# Mutating a nanobody against a type I restriction modification specificity protein

The target is a type I restriction modification DNA specificity domain-containing protein from Enterobacterales, possibly a single domain of it.

Target sequence: MKISIPLPSLSEQKKIAYEEGIKENMRKLQDNLSAPVIDTGSEINVAGFSDKHLLTEENGWEPPAGELIDAWFTQFKRAFPEYNSDKKLGYLLGMVGSNTDRRIRTFRTGERPIPYGVWRRFLVITGRVNQEILEVKGFFVD

Starting nanobody, numbered sequentially along the chain: QVQLVESGGGLVQAEGSLRLSCLVSGDIDDIYILGWYRQAPGKQREFVARIVSKGSTSYADSVRGRFTISKDNSKKTLYLQMGSLQPEDTAVYYCRLEDDIEYWGQGTQVTVSS

Here is the predicted structure of the unmutated complex.
């Protein structure tokens, strides 16, 4: 007598994989509570700058001034040797392309405003804000 | 290769003036940040002033109104004009350039006597 164990459908397999991803994310979020405290002086007086760059986009976000970006990126690059260039930092922040270093520098100089998503990612990885949780509107079937 | 060489440091009396220079040599990107930093004995290096490639400037609160940063693109030289100097301005002054990574000069000593 053969024993046959049915495999889950492709839809069920995708749902299982999604659930396992959620469990892994929960573990990673818990691990973040143990991240080191990096106690370093800032090159700027933060109180002299708007804090609207800490808001979410729907709550009145405004891009930070170039001075603030420059100071905080400099602080980060000095703290983490593996990200000690604008190119490496830009890739960490989800930017791509051969001009990533120059784009980061235009944010630091104030020539161009930093995009919300790039800045938000920096705020999250430096522990200044919690990660944004987006609502799943539905699981689309291909 | 990028090199930065500071000059113009020295001994000056309180309320005096001094002008620092930093010669920039080598290939640098056209989008950059130049600045002056200083380090007093036993203290951490601190920001003094910066100028970006397009000319916008910013200053530490402790020097605002007394120091002026400027550059001469044709001479590839960064300047710091220091006025109303006080003994607490005594430090080694460093030139800094950032284009993808940061570069530092060796520093020049400024000593302000009372």
């Amino acid at each position: 007598m053969k024993i046959s164990i049915p495999l889950p459908s492709l839809s069920e397999q995708k749902k299982i994989a999604y659930e396992e991803g959620i469990k892994e994310n929960m573990r990673k979020l818990q691990d973040n509570l143990s991240a080191p405290v990096i106690d370093t002086g800032s090159e700027i007086n933060v109180a002299g700058f708007s804090d609207k760059h800490l808001l979410t986009e729907e709550n009145g976000w405004e891009p930070p001034a170039g001075e603030l970006i420059d100071a905080w990126f400099t602080q980060f690059k000095r703290a983490f040797p593996e990200y000690n260039s604008d190119k490496k930092l830009g890739y960490l922040l989800g930017m791509v392309g051969s001009n990533t270093d120059r784009r980061i520098r235009t944010f630091r100089t104030g020539e161009r405003p930093i995009p919300y998503g790039v800045w938000r990612r920096f705020l999250v990885i430096t522990g200044r804000v919690n990660q944004e949780i987006l609502e799943v509107k539905g699981f689309f079937v291909d | 290769q990028v090199q930065l060489v500071e000059s113009g440091g020295g001994l000056v009396q309180a309320e005096g003036s001094l002008r620092l220079s930093c010669l920039v040599s080598g290939d640098i990107d056209d989008i950059y940040i130049l600045g002056w930093y200083r380090q007093a004995p036993g203290k951490q290096r601190e920001f003094v002033a910066r100028i970006v490639s397009k000319g916008s400037t910013s200053y530490a609160d402790s020097v605002r109104g007394r120091f002026t940063i400027s550059k001469d693109n044709s001479k590839k030289t960064l300047y710091l004009q220091m006025g109303s100097l006080q003994p607490e301005d005594t430090a080694v002054y460093y030139c800094r350039l950032e284009d993808d990574i940061e570069y530092w000069g060796q520093g020049t000593q400024v000593t302000v006597s009372s």

Every structure and change in binding described here is a computed prediction, not a measurement.

## D30I

This variant is predicted to bind worse than the starting nanobody. In CDR1, D30 forms a salt bridge with the target's R102. Isoleucine still rests against that arginine but cannot pair with its charge, which probably explains the loss.

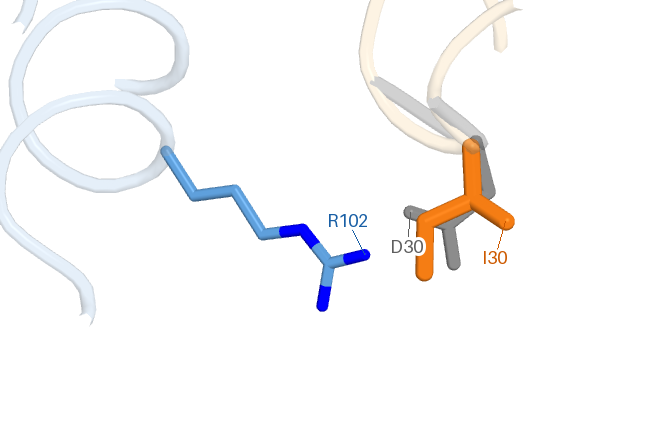
D30I beside target R102, with the old side chain gray, the new one orange and target residues blue. The close-ups each come from a single predicted structure, whose polar contacts are dashed; the discussion ignores those that don't recur across predictions.

## Y32M and D100G

The calculation strongly disfavors this pair. CDR1 position 32 only grazes target R105 and T109 with either side chain. In CDR3, D100 hydrogen-bonds to target K77, D86 and K87, whereas glycine loses these bonds. A loosened loop is a plausible cause, although the mutations are not separated.

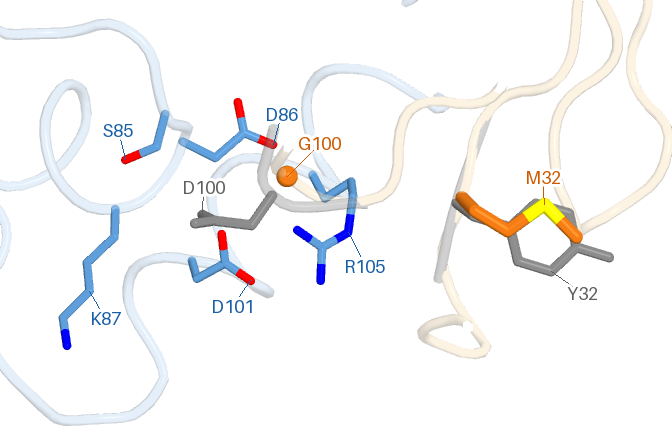
D100G and Y32M, with target S85, D86, K87, D101 and R105.

## I31R and R50W

This variant is predicted to bind far worse, and the model cannot place it reliably. In the parent sequence, I31 of CDR1 lies against target R102, R105 and T106, and R50 of CDR2 forms a salt bridge with target D70. Arginine at 31 would bring positive charge among arginines, while tryptophan at 50 would remove a charge pair. Either could be responsible.

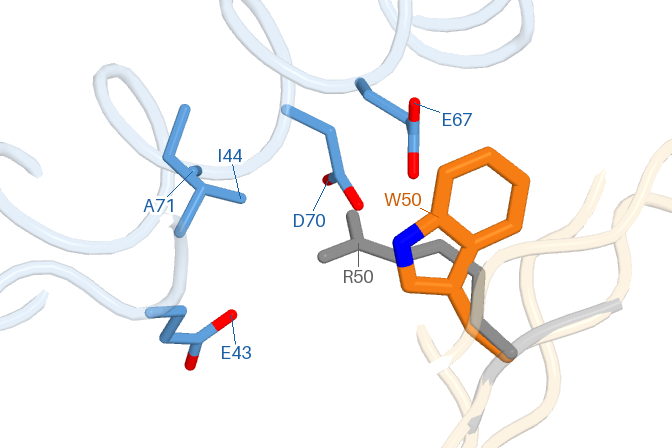
R50W laid onto the parent's pose, with target E43, I44, E67, D70 and A71.

## I33V and R50T

These mutations are expected to hurt. In CDR1, valine at 33 touches target D70 but gives up isoleucine's contacts with R108 and T109. Threonine at 50 loses the salt bridge to D70, which the binder's R96 picks up. Both shorter side chains may leave the surface less well covered.

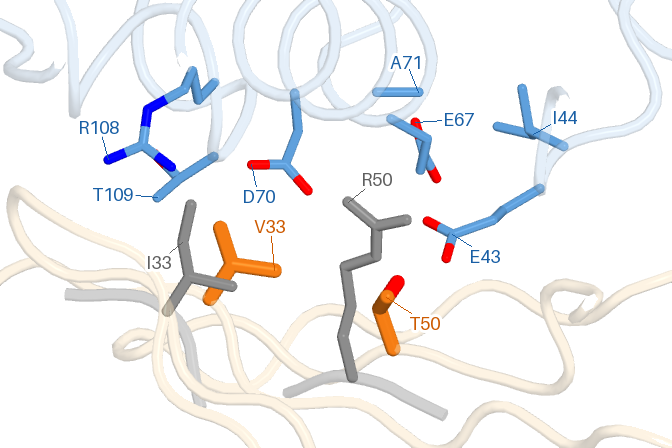
R50T and I33V, with target residues including E67, D70, R108 and T109.

## I33Q and D100S

By the model, this variant is much less likely to bind, and its position on the target is uncertain. Glutamine puts a polar group where I33 meets target R108 and T109, while serine shortens a residue bonded to target K77, D86 and K87. Their separate effects cannot be read from this pair.

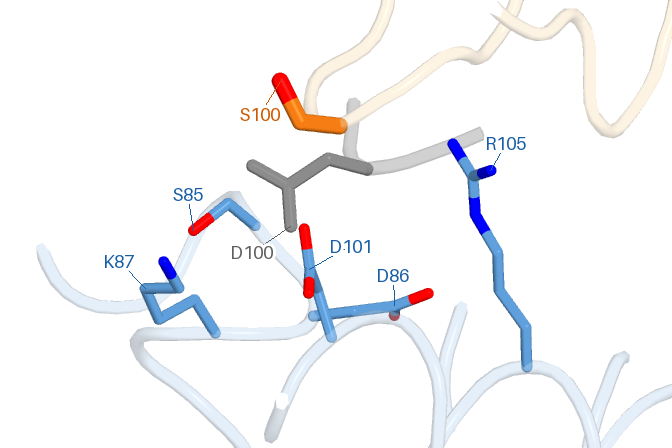
D100S, with target S85, D86, K87, D101 and R105.

## D100A and I101S

This CDR3 pair is computed to be unfavorable. Alanine loses the hydrogen bonds of D100, and serine gives up I101's contact with target S85. The binder's R96 and E102 also lose their bonds to target T74 and R78, respectively, suggesting that the loop as a whole sits less securely.

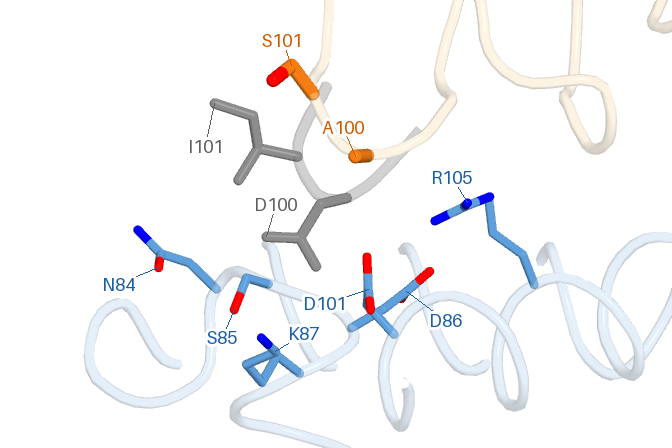
D100A and I101S, with target residues including S85, D86 and K87.

## D99S

The calculation favors this CDR3 mutation, and the variant becomes the parent sequence. The backbone of D99 hydrogen-bonds to target R105, whereas serine only brushes D86, R105 and R108. The binder's I33 gains contact with target D70, and framework residues R45 and F47 replace Y37 in bonding to target E43. That framework shift also appears with D30I, so the contacts do not readily explain the gain.

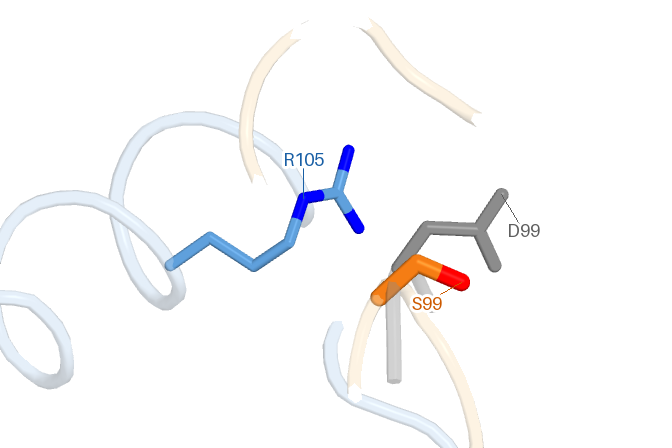
D99S beside target R105.

## D30H and V52F

Binding is predicted to be far worse, with no dependable placement of the nanobody. Histidine removes the negative charge that pairs with target R102. In CDR2, phenylalanine may be too bulky for the spot where V52 meets target T109.

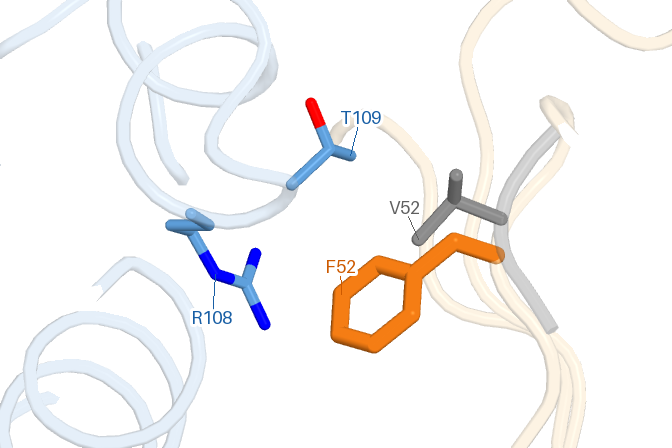
V52F, with target R108 and T109.

## R96P

This single mutation is expected to hurt greatly, and it leaves the binding mode unresolved. At the base of CDR3, R96 forms a salt bridge with target D70 and a hydrogen bond with T74. Proline can supply neither, and its ring may also distort the strand leading into the loop.

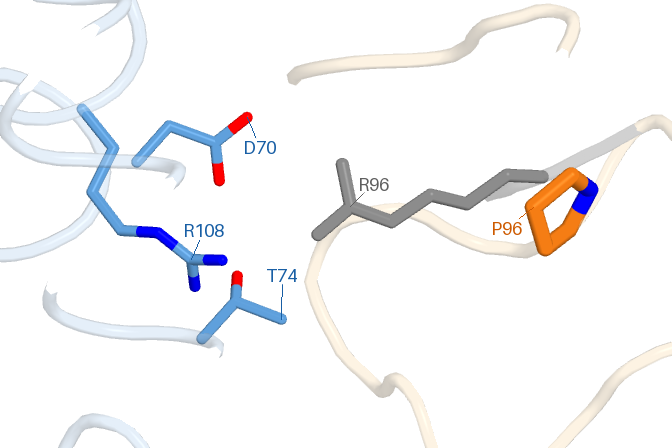
R96P laid onto the parent's pose, with target D70, T74 and R108.

## I33D and E98D

The pair is computed to be highly unfavorable, and no reliable complex emerges. I33 touches target D70, R108 and T109, so aspartate there could be repelled by D70. In CDR3, E98 forms salt bridges with target K77 and R108, which a shorter acid might struggle to reach.

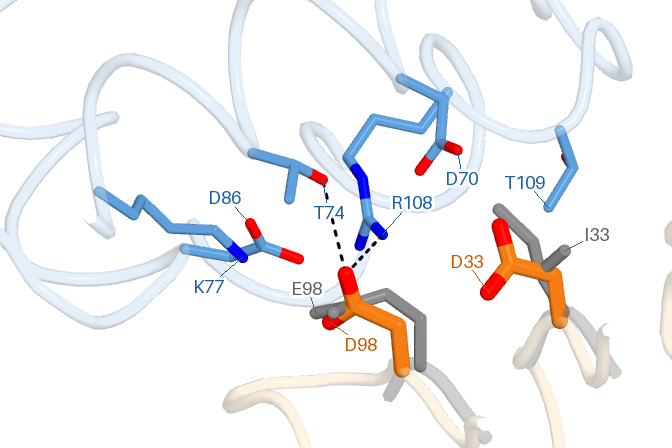
E98D and I33D, with target residues including D70, K77, R108 and T109.

## R96K and S99Y

This variant is predicted to bind worse. Lysine keeps the charge at 96 but loses arginine's bonds to target D70 and T74, while remaining near the positive R78. Tyrosine at 99 gains contact with target R105. Arginine's broad, branched tip may matter beyond its charge, though tyrosine could share the blame.

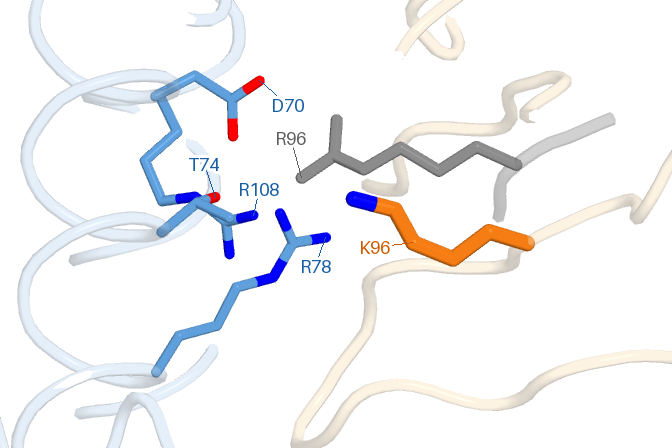
R96K, with target D70, T74, R78 and R108.

## D29S and V52T

Together these mutations are expected to help, and both enter the parent sequence. In CDR1, D29 forms salt bridges with target R102 and R105 but also lies near the target's negative D101. Serine hydrogen-bonds to R105 without that repulsion. Threonine, shaped much like valine, preserves the contact between position 52 and target T109. Relief of repulsion may contribute, but neither mutation is tested alone.

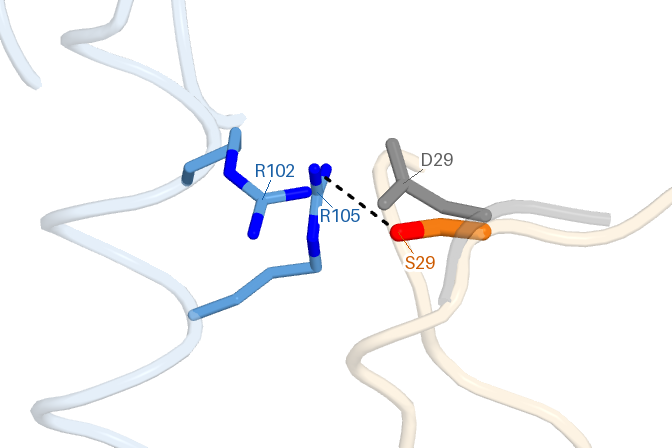
D29S, with target R102 and R105.

## T52D and S58K

The calculation strongly disfavors these CDR2 mutations. Aspartate at 52 still touches target T109, and lysine at 58 turns a hydrogen bond with target E67 into a salt bridge. The contacts do not explain so large a loss. One possibility is the cost of stripping water from the new charges.

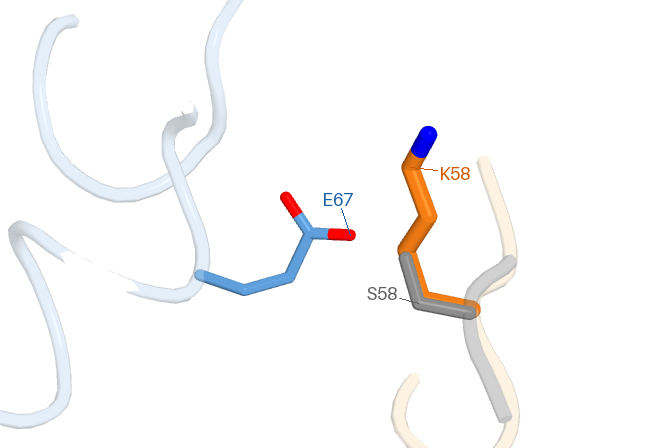
S58K beside target E67.

## D30L and R96K

This variant is much less likely to bind, by the model, which finds no convincing arrangement for it. Leucine cannot form D30's salt bridge with target R102, and lysine may again miss target D70 and T74. Weakening CDR1 and CDR3 together could account for the result.

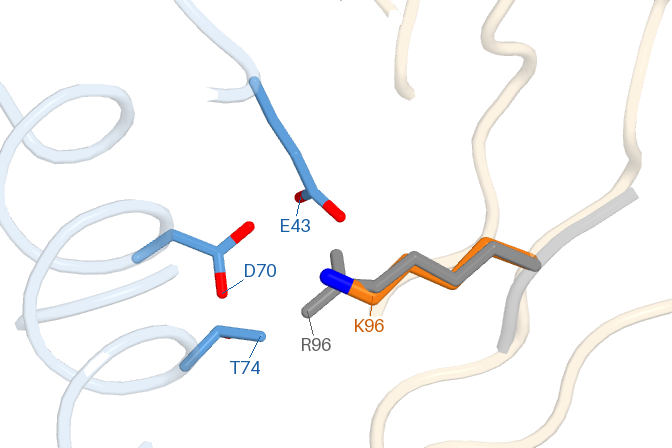
R96K, with target E43, D70 and T74.

## D100S

On its own, this mutation is computed to be unfavorable. Serine keeps a backbone hydrogen bond to target K77 and bonds backbone to backbone with D86, but aspartate's side-chain bond to the D86 backbone is gone. That bond appears to outweigh repulsion from target D86 and D101, consistent with the earlier losses involving position 100.

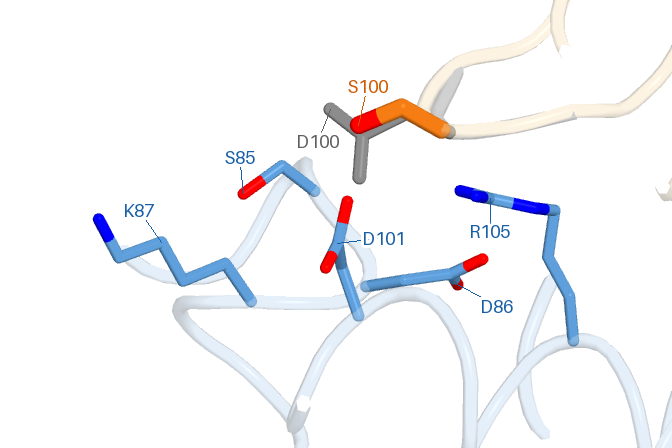
D100S, with target S85, D86, K87, D101 and R105.

## E98A and I101Y

This variant is predicted to bind better, and both mutations are kept. Alanine gives up E98's salt bridges to target K77 and R108 but also escapes the like charge of D86. The binder's E102 now pairs with K77 and R108 instead of R78. Tyrosine at 101 lies against target N84 and S85, which isoleucine only skimmed in the parent sequence. The gain may reflect fuller contact, rearranged charges or both.

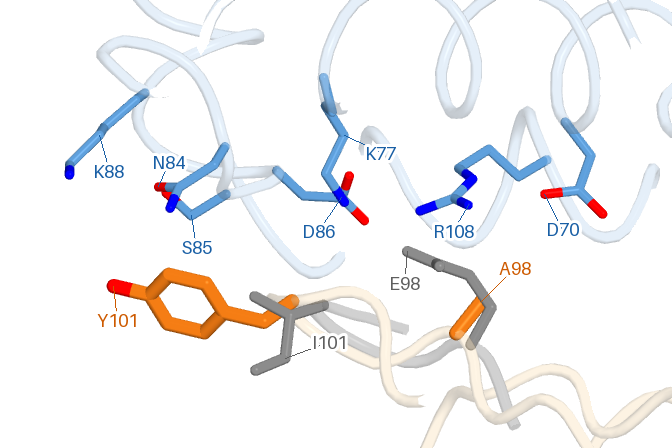
E98A and I101Y, with target residues including K77, N84, S85, D86 and R108.

## What the predictions favor

The best design carries D29S, V52T, E98A, D99S and I101Y. It is predicted to bind far better than the starting nanobody, and its interface is modelled with confidence.

Final sequence: QVQLVESGGGLVQAEGSLRLSCLVSGDISDIYILGWYRQAPGKQREFVARITSKGSTSYADSVRGRFTISKDNSKKTLYLQMGSLQPEDTAVYYCRLASDYEYWGQGTQVTVSS

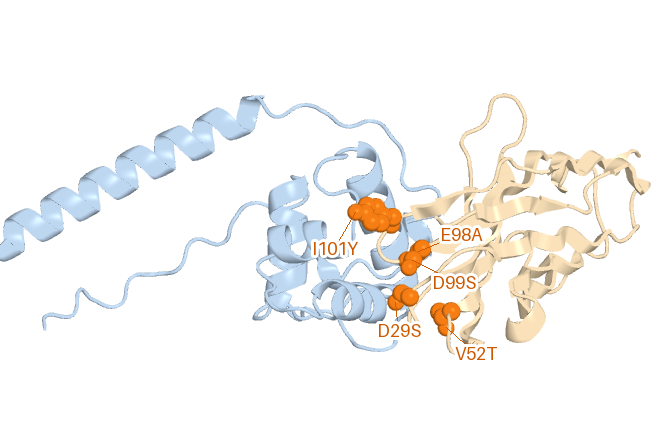
The final complex, with the target pale blue, the binder pale orange and mutated side chains as orange spheres.

Single mutations give the clearest guidance. The predictions favor aspartate at binder position 30 to pair with target R102, arginine at 96 to reach D70 and T74, and aspartate at 100 to bond with the backbone around D86. At 99, they prefer serine to aspartate.

Paired mutations suggest, less firmly, keeping isoleucines at 31 and 33 against the target helix spanning R102 to T109, arginine at 50 opposite D70, and serine at 58 beside E67. They also support small neutral residues at 29 and 98, a compact side chain at 52 against T109, and tyrosine at 101 against N84 and S85. In the final model, the binder's R45 and F47 hold target E43, K54 pairs with E111, and E102 pairs with K77 and R108, though none of these binder residues is tested by mutation.

The calculations argue against proline at 96 and against trimming D100. More tentatively, they disfavor lysine at 96, polar or charged replacements at 31 and 33, and bulk or charge at 52. Because this surface mixes acidic and basic residues, an extra salt bridge is no guarantee of better predicted binding: each charge has to suit all its neighbors.